# Nanobody variants against a Burkholderiaceae coil-containing protein

The target is a coil-containing protein from Burkholderiaceae.

Target sequence: MNHHQLEKDIEHLEHVIARLSGNDRIPLSYWRNRVDSVSSANLVPSQAQRVKRMSEALCELEARAKERV

Starting nanobody, numbered sequentially: QLQLVESGGGLVQAGGSLRLSCTASGRVGTMGWFRQGPGKEREFVASIRWSDGFTYYADSVKGRFTISRDNAKNTLYLQMNSLKSEDTAVYYCAKFHYDYYYDDDDEDWDEDVWGKGTRVTVSS

In silico complex, binder last:
Amino acid sequence: MNHHQLEKDIEHLEHVIARLSGNDRIPLSYWRNRVDSVSSANLVPSQAQRVKRMSEALCELEARAKERV
Amino acid sequence: QLQLVESGGGLVQAGGSLRLSCTASGRVGTMGWFRQGPGKEREFVASIRWSDGFTYYADSVKGRFTISRDNAKNTLYLQMNSLKSEDTAVYYCAKFHYDYYYDDDDEDWDEDVWGKGTRVTVSS
Repeated sequence: MNHHQLEKDIEHLEHVIARLSGNDRIPLSYWRNRVDSVSSANLVPSQAQRVKRMSEALCELEARAKERV
Repeated sequence: QLQLVESGGGLVQAGGSLRLSCTASGRVGTMGWFRQGPGKEREFVASIRWSDGFTYYADSVKGRFTISRDNAKNTLYLQMNSLKSEDTAVYYCAKFHYDYYYDDDDEDWDEDVWGKGTRVTVSS
């Protein structure tokens, strides 16, 4: 995966995660897998901060979903 | 319109193998497999990005399941090996579209399409 594709993936994930309600049809486990995938790439510092924020936002959504069970 | 048709489910003994198929009519973006076990929430299994073939796997299936595609037939496959009782679930094929840019005229970008599911039962 080249750095142009990586940046596009991060941008896309930022938009999607900002819109998730926690009741979406696509399970949070998919989005977690996608965020973890970009986290393992060779990120520049600004990308690493964006991915960290996305991961934290997902953690909040995952915690809400777990409490509802 | 776009339709997803799954097949290949069934009853299999632990340690066995099954191959699931999902045929899409029309254009595809990212396709994947999800599953819902008894009393559990639907969870991600594997996905493939159609444009470049990049694959993603849940940790619970890595090394045992392989996702693949046949571009000529618009068909998605899930090869499931070394099956365990924990793999018992209804398996759903899904197509979802999320690219890097919004196009206000692209009505498919947010649409997720799901198959009706195919049941896999792994007996011990």

All structures and outcomes here are computed predictions, untested by experiment.

## Round 1: Arg49 to Val, Asp99 to Arg

In the starting binder, Arg49 forms a salt bridge with target Asp9 but lies near the like-charged target Arg34. Binder Asp99 grazes target His12. The variant is predicted to lose much of its affinity, so the start remains the working design. No reliable pose emerges, though losing the salt bridge is a plausible cost.

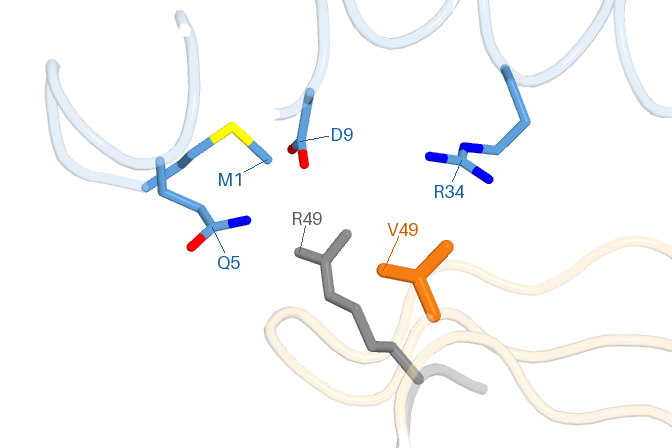
Arg49 to Val, with the old side chain gray, the new one orange, and target Met1, Gln5, Asp9 and Arg34 blue. Here and below, any dashes link polar atoms that lie close in one sampled model; the description keeps to bonds found in a majority of the models.

## Round 2: Ser47 to Met, Asp99 to Ser

Binder Ser47 and Asp99 only brush target Tyr30 and His12, respectively. This variant is one to drop, with far weaker predicted binding. Its placement is uncertain, and such light original contacts do not explain the loss.

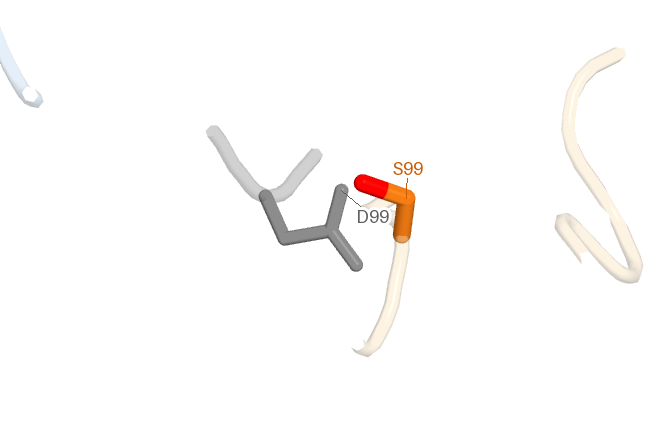
Asp99 to Ser, overlaid on the working design's pose.

## Round 3: Ser47 to Ile, Phe96 to Arg, Tyr98 to Ser

Ser47 sits at the edge of target Tyr30, and Phe96 rests against target Ile26 and Tyr30. Tyr98 contacts target His12, Tyr30 and Trp31, hydrogen bonding to Tyr30 and Arg34 and through a backbone bond to His12. The variant is modelled as a far weaker binder than the working design. It has no dependable pose, but replacing two aromatic rings with polar groups may strip away hydrophobic packing.

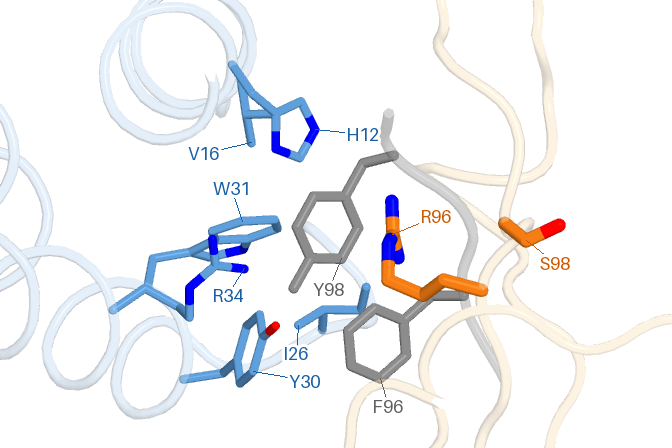
Tyr98 to Ser and Phe96 to Arg, overlaid on the earlier pose with target His12, Ile26, Tyr30 and Trp31.

## Round 4: Ser47 to Trp, Tyr100 to Met

Ser47 lightly touches target Tyr30, as Tyr100 does target His12. The complex is predicted to hold far less tightly than the working design's. Its geometry is unresolved. Met, Ile and Trp at binder position 47 all accompany large losses, suggesting limited room, although none is tested alone.

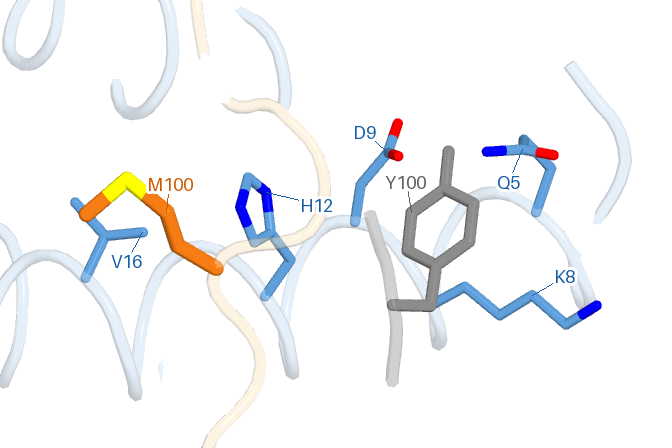
Tyr100 to Met, overlaid on the earlier pose near target Lys8, Asp9 and His12.

## Round 5: Phe96 to Leu, Tyr98 to Leu

Together, the two binder rings cover target His12, Ile26, Tyr30 and Trp31. The double leucine variant is expected to lose affinity and is set aside. No trustworthy pose is available; leucine stays hydrophobic but may fit poorly, and it lacks tyrosine's hydrogen-bonding hydroxyl.

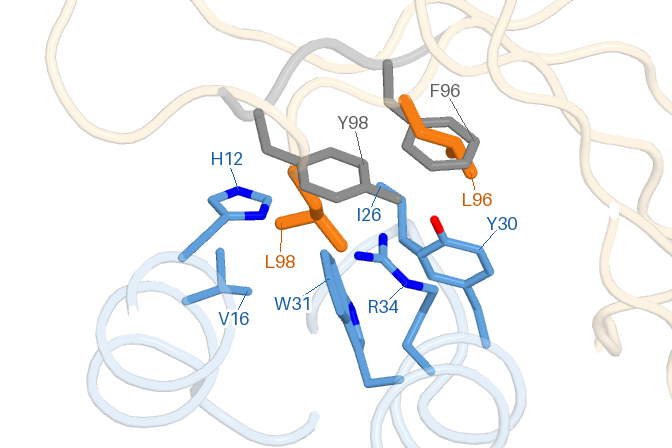
Tyr98 to Leu and Phe96 to Leu, overlaid on the earlier pose with target His12, Ile26, Tyr30 and Trp31.

## Round 6: Phe96 to Pro, Tyr98 to Phe

Phe96 lies against target Ile26 and Tyr30, while Tyr98 hydrogen bonds to target His12, Tyr30 and Arg34. This one is a keeper: it is predicted to bind better and becomes the working design.

Pro96 retains both packing partners. Phe98 keeps the backbone bond to target His12 but now meets target Val16 and Arg19, and binder Arg42 leaves target Pro27. Proline may stiffen the binder loop in a useful shape, though either substitution could supply the gain.

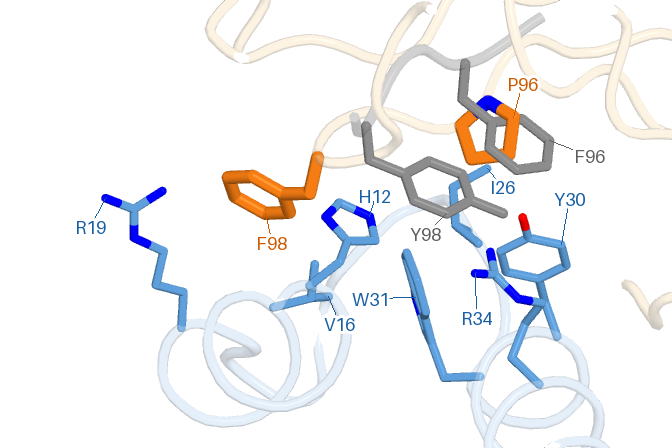
Tyr98 to Phe and Phe96 to Pro, with target His12, Val16, Arg19, Ile26 and Tyr30.

## Round 7: Thr30 to Gln, Asp99 to Gly, Tyr100 to Phe

Binder Thr30 skims target Tyr30. Asp99 grazes target His12, against which Tyr100 now packs. The variant is a weaker predicted binder than the working design.

The pose shifts: Phe100 leans on target Tyr30 and makes backbone hydrogen bonds with it and target Arg34, while Gln30 and Gly99 touch little. Binder Phe34 and Phe44 lose their packing with target Tyr30 and Asn33, respectively, which may outweigh the new bonds.

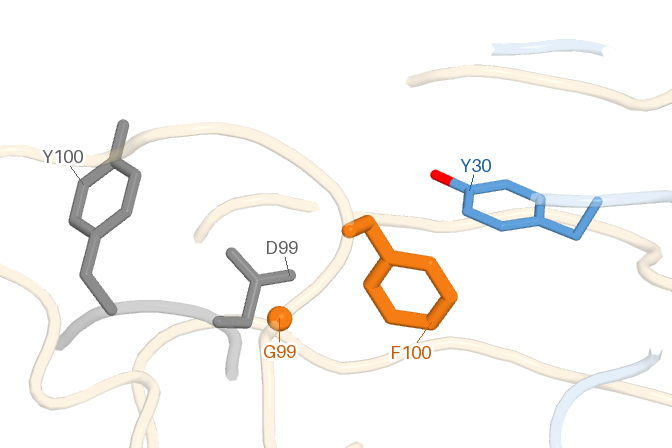
Tyr100 to Phe and Asp99 to Gly near target Tyr30, with the old binder overlaid on the new pose.

## Round 8: Tyr100 to Thr, Asp112 to Leu

Tyr100 rests on target His12. Asp112 holds target Arg25 by a salt bridge and a backbone hydrogen bond, and touches target Ile26. The modelled complex is less tight than the working design's.

Leu112 packs against both partners without either polar bond, Thr100 makes no lasting contact, and binder Phe98 loses its backbone bond to target His12. New packing elsewhere apparently fails to compensate.

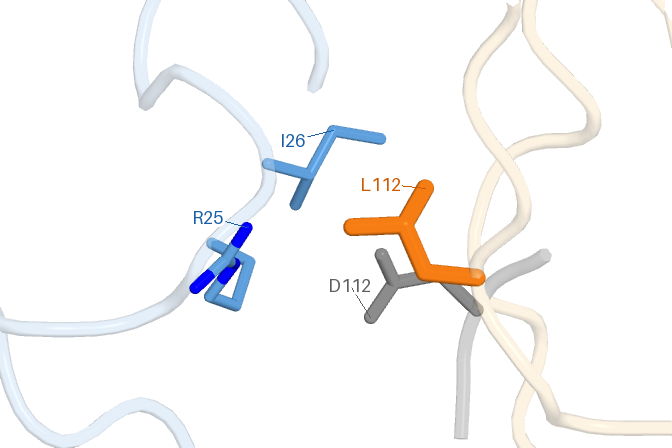
Asp112 to Leu, beside target Arg25 and Ile26.

## Round 9: Phe98 to Ile, Asp99 to Gln, Asp112 to Glu

Phe98 engages target His12, Val16 and Arg19, Asp99 brushes that histidine, and Asp112 pairs with target Arg25. The variant is predicted to lose affinity and is not kept.

Ile98 and Gln99 hardly reach target His12. Glu112 touches target Ile26 but loses the bonds to target Arg25 despite keeping its charge, so side-chain length may matter here.

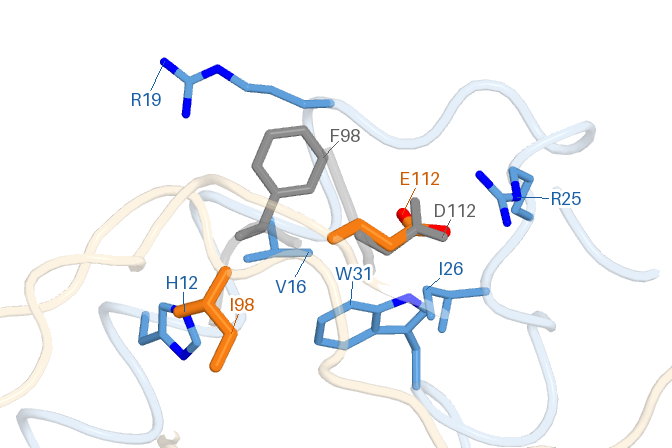
Phe98 to Ile and Asp112 to Glu, with target His12, Val16, Arg19, Arg25 and Ile26.

## Round 10: Arg49 to Gly, Pro96 to Leu

Arg49 bridges to target Asp9 and lies along target Gln5, while Pro96 sits on target Ile26 and Tyr30. The variant is dropped, as its computed binding is far worse.

Gly49 has no stable contact. Leu96 keeps proline's partners, but binder Asp112 loses its backbone bond to target Arg25. The missing salt bridge and a looser loop may both contribute.

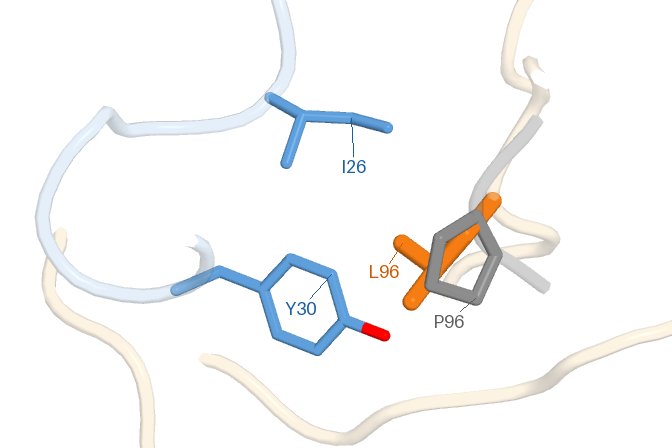
Pro96 to Leu, beside target Ile26 and Tyr30.

## Round 11: Thr30 to Asp, Phe98 to Glu

Binder Thr30 just reaches target Tyr30. Phe98 has a backbone bond to target His12 and packs against target Val16 and Arg19. The variant is a stronger predicted binder and becomes the working design.

Asp30 only grazes target Arg34, and Glu98 target His12, while binder Tyr101 and Trp109 settle against target His15 and Arg19, respectively. This packing may help, as may added negative charge near the target's arginines.

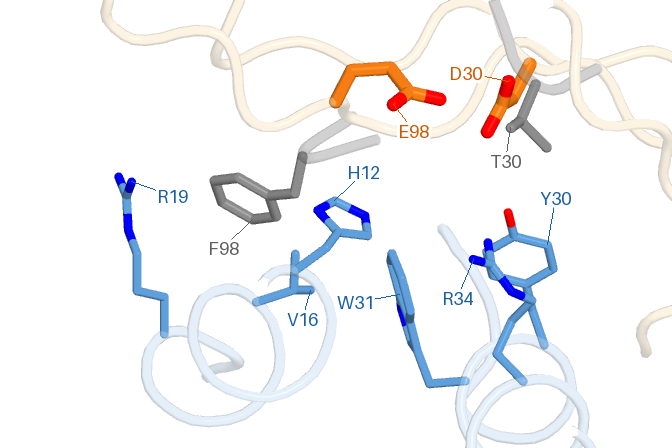
Phe98 to Glu and Thr30 to Asp, with target His12, Arg19, Tyr30 and Arg34.

## Round 12: His97 to Pro, Glu98 to Asp, Trp109 to Tyr

His97 skims target Trp31, Glu98 skims target His12, and Trp109 lies against target Arg19. The complex is predicted to bind more tightly, and all three substitutions enter the working design.

Pro97 packs against target Trp31 and makes a backbone hydrogen bond to target His12. Asp98 stays peripheral, Tyr109 has no persistent contact, and binder Tyr101 leaves target His15. Proline is a plausible contributor, but this round does not isolate it.

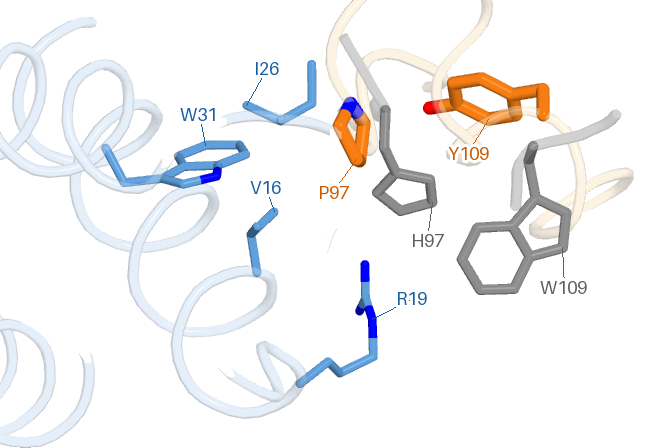
His97 to Pro and Trp109 to Tyr, with target Val16, Arg19, Ile26 and Trp31.

## Round 13: Asp30 to Leu, Pro97 to Ala

In the working design, Asp30 now forms a salt bridge with target Arg34, and Pro97 engages target His12 and Trp31. The variant is expected to lose a great deal of affinity.

Leu30 trades the bridge for packing against target Tyr30. Ala97 keeps the backbone bond but loses target Trp31, and a salt bridge between binder Asp110 and target Arg19 disappears. Lost charge pairing and lost ring packing probably both count.

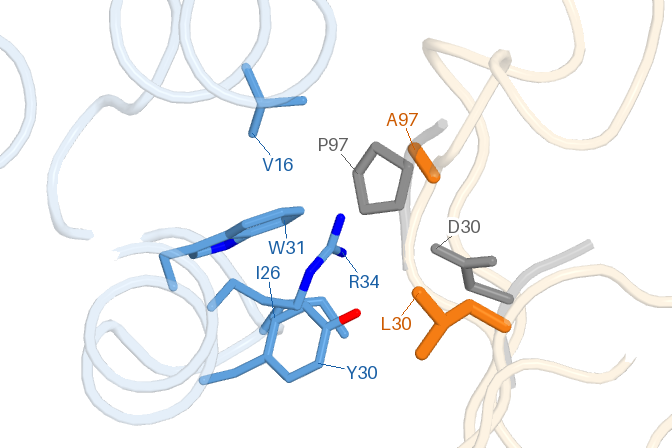
Pro97 to Ala and Asp30 to Leu, with target Tyr30, Trp31 and Arg34.

## Round 14: Tyr56 to Asp, Pro97 to Ser

Tyr56 covers target Arg34 and Ser37, while Pro97 meets target His12 and Trp31. This is a variant to drop, with much poorer predicted binding.

Asp56 contacts target Asn33 instead, Ser97 only brushes proline's partners, and binder Asp110 again loses its bridge. Small polar side chains seem unable to replace the packing of the two rings.

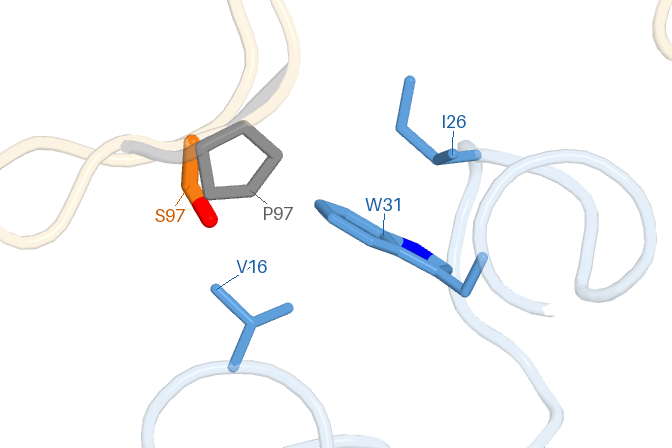
Pro97 to Ser, with target Val16, Ile26 and Trp31.

## Round 15: Arg49 to Gln, Pro97 to Gly, Asp99 to Thr

Arg49 pairs with target Asp9, Pro97 rests on target Trp31, and both Pro97 and Asp99 hydrogen bond to target His12. The variant is computed to be a far weaker binder than the working design.

Gln49 offers target Asp9 only a hydrogen bond, and Gly97 and Thr99 make glancing contacts. The salt bridges to target Arg19 and Arg25 also vanish, perhaps because glycine loosens the loop.

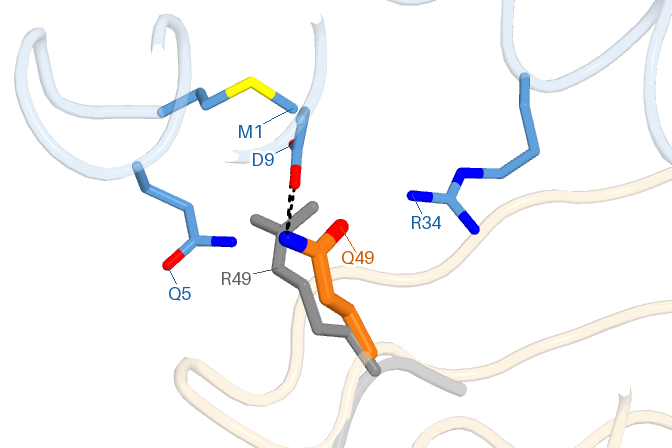
Arg49 to Gln, with target Met1, Gln5, Asp9 and Arg34.

## Round 16: Asp30 to Trp, Asp112 to Tyr

These binder aspartates form salt bridges with target Arg34 and Arg25, respectively. The complex is predicted to be far less tight than the working design's. No pose can be assigned with confidence, but bulky neutral rings cannot form either bridge, which may explain the loss.

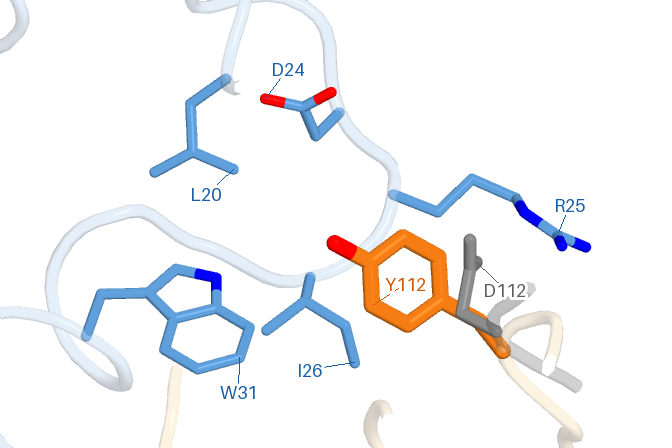
Asp112 to Tyr, near target Asp24, Arg25 and Ile26.

## Round 17: Ser51 to Lys, Asp99 to Asn

Ser51 grazes target Gln5, and Asp99 hydrogen bonds to target His12. The variant is predicted to keep roughly the affinity of the working design, which stays unchanged. Lys51 gains a hydrogen bond to target Gln5 while Asn99 loses the one to target His12, so the effects may cancel.

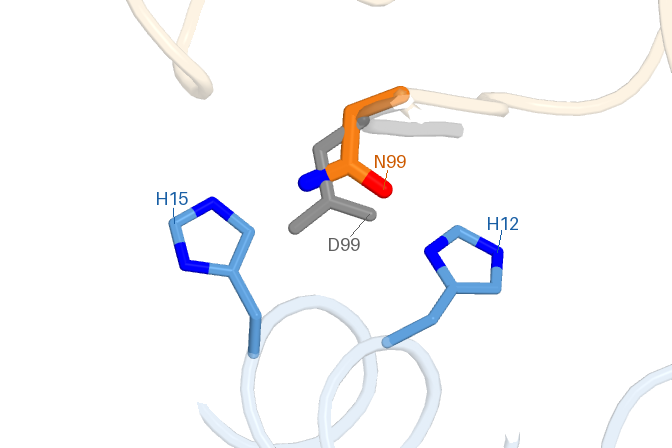
Asp99 to Asn, beside target His12 and His15.

## The resulting design and what the target favors

The best design comes from round 12 and is predicted to bind far better than the start. It carries Thr30 to Asp, Phe96 to Pro, His97 to Pro, Tyr98 to Asp and Trp109 to Tyr.

Final sequence: QLQLVESGGGLVQAGGSLRLSCTASGRVGDMGWFRQGPGKEREFVASIRWSDGFTYYADSVKGRFTISRDNAKNTLYLQMNSLKSEDTAVYYCAKPPDDYYYDDDDEDYDEDVWGKGTRVTVSS

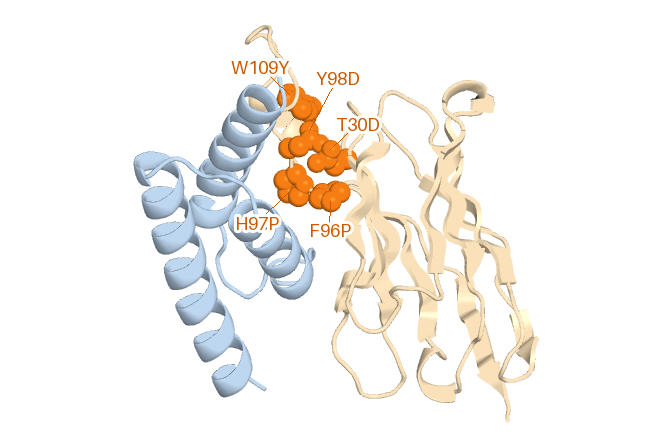
The final complex, with the target pale blue, the binder pale orange, and side chains that differ from the start as orange spheres.

The predictions favor compact, rigid packing against target Ile26, Tyr30 and Trp31, supplied by binder Pro96 and Pro97. The binder's aromatic Phe34, Phe44, Tyr56 and Trp114 extend this surface, though only Tyr56 is varied. Binder position 98 need not be aromatic and accepts an acid.

Around that core, they favor matched charges: binder Asp30, Asp110 and Asp112 with target Arg34, Arg19 and Arg25, respectively, and binder Arg49 with target Asp9. Because the substitutions come in groups, rules for single positions remain inferences. On the binder, the predictions argue against enlarging Ser47, removing Arg49, replacing either proline, putting hydrophobic residues at 30 or 112, or even lengthening Asp112 to Glu.